# Reading a minibinder's interface with an XRE family regulator

The binder covers a surface of helices and an exposed strand on an XRE family transcriptional regulator from Lachnospiraceae. Hydrophobic side chains lie among charged ones there, and the strand offers backbone hydrogen bonds. All structures and binding effects here are model predictions, so experiments might show something different.

Target sequence: MDFTVREEDFEVLVERQKERVKNQILTSYINLRKERGITQQEIADRTGIKRTNVARIESGRNAPTIEVLVKLAAALDMELEIRLVER

Starting binder: HDDDDDDDAVFLFVYARKRPDGDWVFYPVPFKLSAGATLDELIAQIAKEFGIPASAIEIVLRPRRQ

Computed backbone of the complex, before any changes:
Amino acid sequence: MDFTVREEDFEVLVERQKERVKNQILTSYINLRKERGITQQEIADRTGIKRTNVARIESGRNAPTIEVLVKLAAALDMELEIRLVER
Amino acid sequence: HDDDDDDDAVFLFVYARKRPDGDWVFYPVPFKLSAGATLDELIAQIAKEFGIPASAIEIVLRPRRQ
Repeated sequence: MDFTVREEDFEVLVERQKERVKNQILTSYINLRKERGITQQEIADRTGIKRTNVARIESGRNAPTIEVLVKLAAALDMELEIRLVER
Repeated sequence: HDDDDDDDAVFLFVYARKRPDGDWVFYPVPFKLSAGATLDELIAQIAKEFGIPASAIEIVLRPRRQ
């Protein structure tokens, strides 16, 4: 695979991976929040994060910090797991 | 979580799932981040530190274990 990840291809692959990971985490969080009937305001109350920022994160307008993601997960009694997988 | 001495740092466990001759190997490795680190920075740091492509990194939500 020494030729399929060159400078220009590498940047595209990195951006695609960043978007995929962001979509996976946020989608899982949003689905779980909604399944439990928890409002964005309640998330804000539990985390100390402003509700408007919670809404912007869920809509994809803001990229959350890892600390924010940990807090959002904890508000739903979840944690972030980082997996190093080959594929 | 962190103590007061490290209250501007976040620790996450990184679980490796690569197997030399199979599907994957599981092991927890603590990974220290600044409190302001973004998801993009996390992915880049993991890829750099472990010498792997970013496509090998998955971050998921999982129920908190006791």

Each design is made from the template, the best binder so far. Target residues are always marked as such; all others are the binder's.

## The strands and their neighbours

Does Y15F/R64A undermine the starting template's predicted binding? No, it builds on it and becomes the template. On the first strand, F15 packs against target I82 and L84, while the backbone bonds Y15 made to them pass to A16, suggesting a strand shift. F11 gains target I66, E67 and V70. Loop residue 64 trades its salt bridge to target D77 for a backbone bond and packing. Either mutation could be responsible.

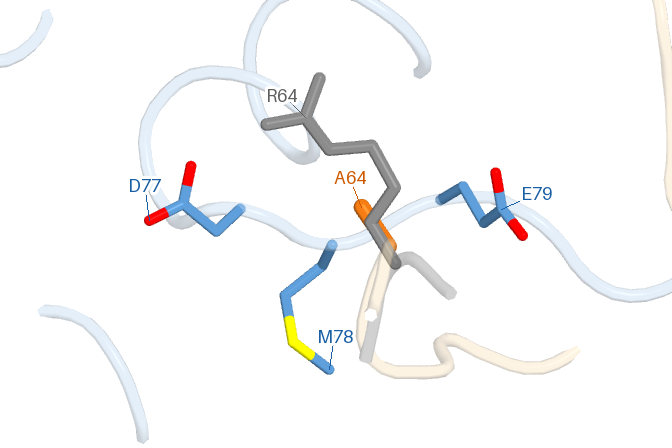
R64A beside target D77, M78 and E79, with the old side chain gray, the new orange and target residues blue. The close-ups each come from a single predicted structure, whose polar contacts are dashed; the text counts only contacts that most of the models share.

Does A16V/A37M leave binding unchanged? No, predicted binding falls steeply, with no reliable placement of the binder. In the template, A16 makes backbone bonds to target I82 and L84, as loop residue A37 does to target I66. Extra bulk may obstruct either close approach.

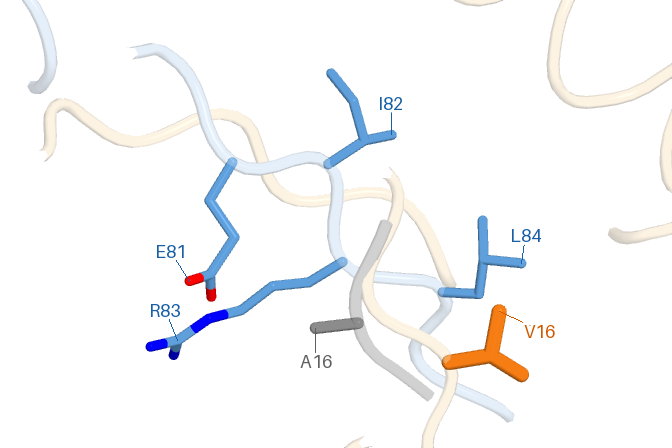
A16V laid onto the earlier pose, near target E81 to L84.

Which way does predicted affinity move with K18R/I46T? It stays about level, and the template stands. First-strand residue 18, previously without a steady partner, grazes target L84. Helix residue 46 loosens its packing on target I82, which suggests that contact is dispensable.

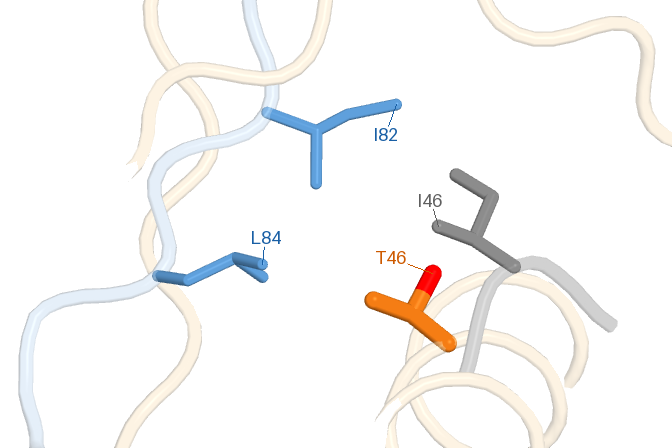
I46T beside target I82 and L84.

Would you expect L39I/E58S to destabilise the complex? Yes, severely in the model, which cannot settle on a bound arrangement. The template's helix sets L39 against target K22, I25 and I66, while third-strand E58 pairs with target R83 and rests on target V85. Altered branching or shorter reach could spoil that fit.

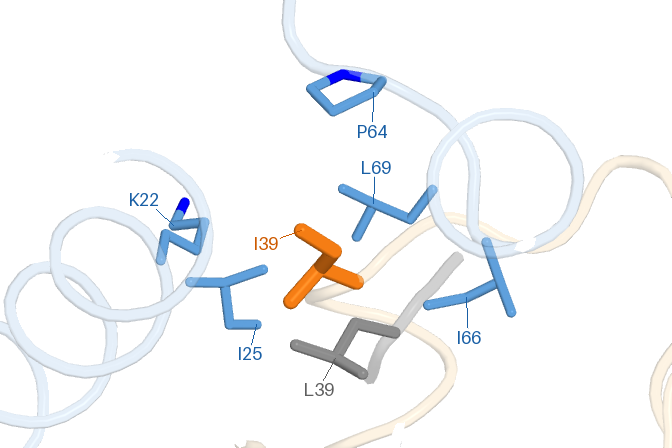
L39I among target K22, I25, P64, I66 and L69.

Is it fair to say A35L/E58S outperforms the template? No, it is predicted to do far worse, and its position is uncertain. Loop residue A35 only brushes target E67 beforehand. E58S recurs, making it a suspect, though it is not isolated.

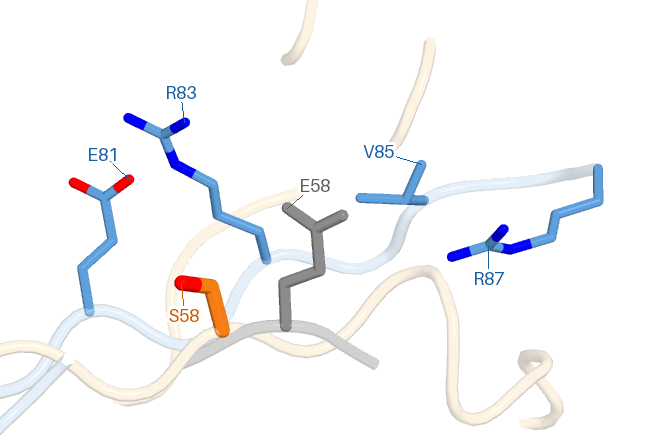
E58S laid onto the earlier pose, near target E81, R83, V85 and R87.

## The helix, the following loop and the strands

Gain, loss or no change from K18R/A54I? A predicted gain, giving a new template. R18 finds no steady partner, but loop residue 54, formerly free, now lies against target Q17 and K18, its backbone bonding to target R20. Isoleucine covering the carbon stretches of those polar side chains is the likelier explanation.

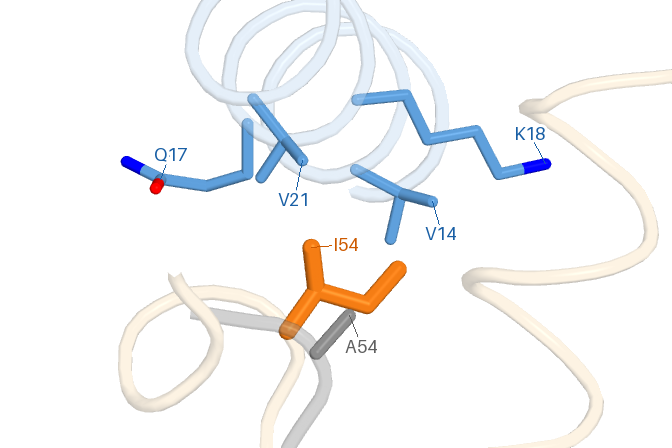
A54I, with the old binder laid onto the new pose, near target V14, Q17, K18 and V21.

Does F13T/E58S undermine what the template does well? Yes, modelled binding is far weaker. First-strand F13 spans target I66, L80 and I82, whereas small, polar threonine only skims the target strand. S58 keeps the backbone bond but releases target V85, and F11 loses its packing too.

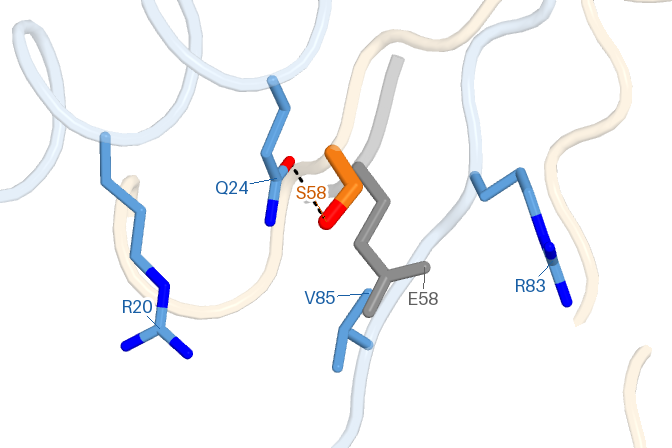
E58S near target R20, Q24, R83 and V85.

Does R17E/I46T leave binding as it is? No, predicted binding rises, and both mutations join the template. First-strand residue 17 stays against target L84 but loses its salt bridge to target E86. T46 eases off target I82 as L42 gains it. These contacts do not clearly explain the improvement.

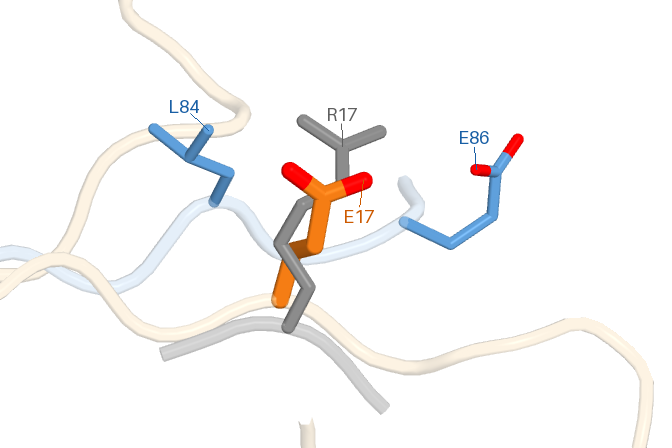
R17E beside target L84 and E86.

## The loops and the hydrophobic patch

Where does computed affinity go with A35L/I59V? Sharply downward. L35 adds packing and a backbone bond at target E67, but third-strand V59, one carbon shorter, keeps target V21 and I25 while losing target L80 and I82. F13 also leaves target I66. The lost hydrophobic packing may outweigh the new loop contact.

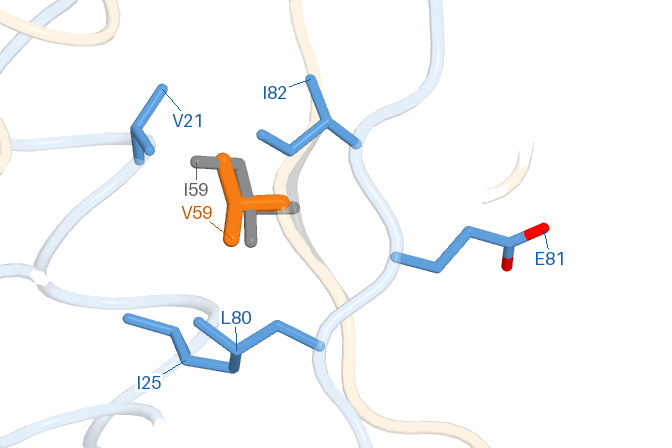
I59V among target V21, I25, L80, E81 and I82.

Would you expect A35M/D40E to destabilise the complex? Yes, it is predicted to be much less stable. On the helix, E40 preserves the salt bridge to target K22. M35 reaches target I66 and E67, but F11 and F13 both lose target I66, as though methionine displaces them.

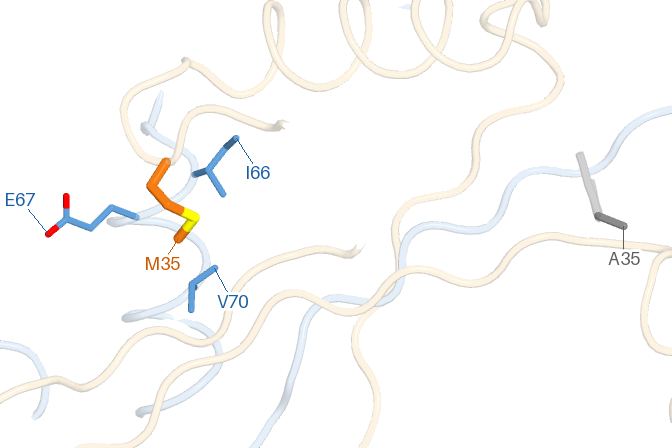
A35M, with the old binder laid onto the new pose, near target I66, E67 and V70.

Does A35L/E58S outperform the present template? No, its predicted binding falls far short. L35 again engages target E67, and S58 gives up target V85. F13, F15 and A16 lose the same contacts as with A35L/I59V, hinting that the shared leucine disturbs the first strand.

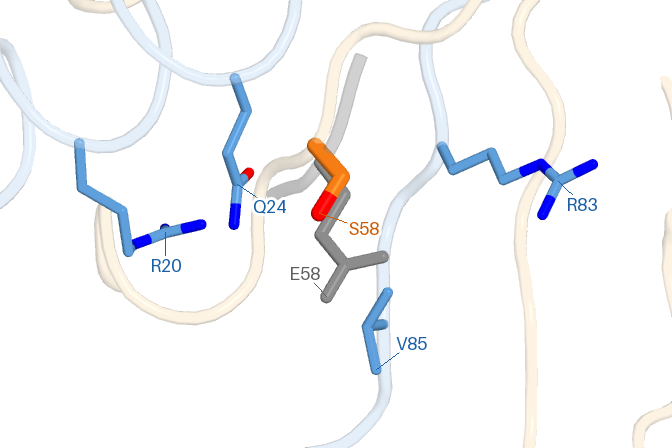
E58S with target R20, Q24, R83 and V85.

Gain, loss or no change from E17R/A37M? A large predicted loss. The restored arginine only grazes target L84 and E86. M37 keeps its backbone bond and adds packing at target I66, but F13 loses that residue and A16 loses both backbone bonds. Crowding in the loop may pry the first strand away.

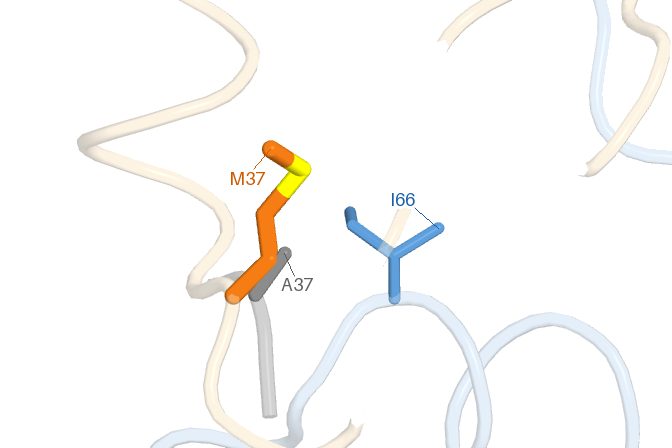
A37M beside target I66.

Does Y27R/I54T erode the template's modelled binding? Yes, greatly. Second-strand residue 27 loses its faint touch on target L84. T54 has only glancing contacts where isoleucine packed on target Q17 and K18, and the bond to target R20 disappears. This fits a preference for a larger hydrophobic residue at 54, although Y27R may contribute.

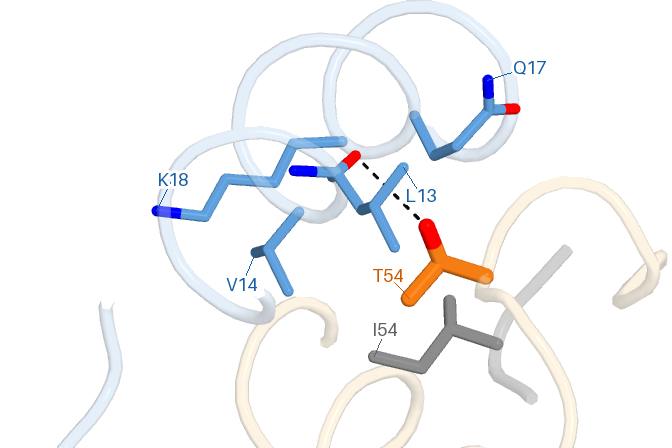
I54T near target L13, V14, Q17 and K18.

## Along the target strand

Which direction does predicted affinity take with E58S/I59V? Far downward, leaving no trustworthy bound structure. Both mutations shorten third-strand side chains, plausibly weakening the template's hold on target V85 and on target V21, I25, L80 and I82.

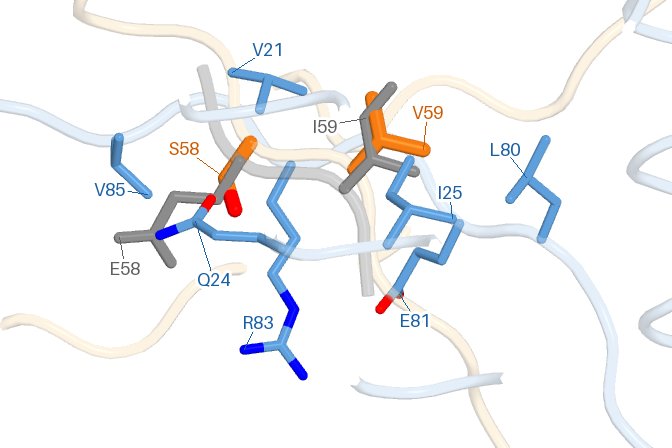
E58S/I59V near target V21, I25, L80, R83 and V85.

Should A35L/I52T be expected to destabilise the complex? Yes, computed stability drops heavily. Loop residue I52 packs against target L84, which threonine scarcely reaches. L35 once more gains target E67 while F13, F15 and A16 shed contacts, so both mutations may cost packing.

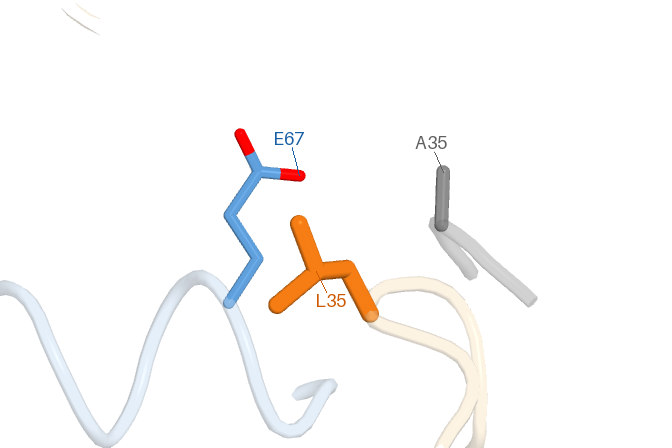
A35L beside target E67.

Is it fair to say F13T/I59V binds better than the template? No, it is predicted to bind far more weakly. T13 makes a backbone bond to target I82 but lacks the ring's hydrophobic contacts. V59 and F15 lose target I82, and F11 loses target I66. The new bond apparently cannot replace that packing.

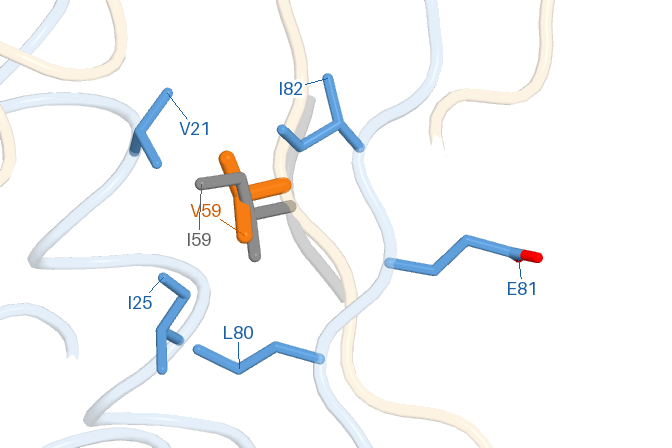
I59V with target V21, I25, L80, E81 and I82.

## The whole interface

The best design carries Y15F/R17E/K18R/I46T/A54I/R64A. It is predicted to bind far better than the start, with a confidently modelled interface.

Final binder: HDDDDDDDAVFLFVFAERRPDGDWVFYPVPFKLSAGATLDELIAQTAKEFGIPISAIEIVLRPARQ

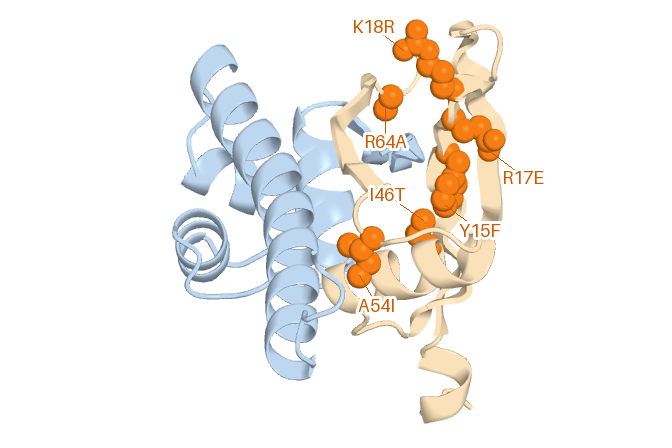
The final complex, with the target pale blue, the binder pale orange and side chains that differ from the start as orange spheres.

The predictions favor a binder that pairs with the target strand through the backbones of V14 and A16 on one side and A56, E58, V60, R62 and A64 on the other. Hydrophobic side chains surround this pairing: aromatic rings at 11, 13 and 15 cover target I66, V70, L80, I82 and L84, supported by L39, L42, F50 and I52. Isoleucine suits 59, where it bridges target helix and strand, and 54, against target Q17 and K18. Charges are matched by D40 with target K22, and by R62 with target E79 and E81. Position 46 tolerates threonine.

Because mutations come in pairs, individual effects remain inferences. Still, the predictions favor keeping alanine at 16, 35 and 37 and glutamate at 58, and avoiding smaller or more polar residues at 13, 52, 54 and 59. Above all, they disfavor added loop bulk near target I66 and E67 that costs the first strand its contacts.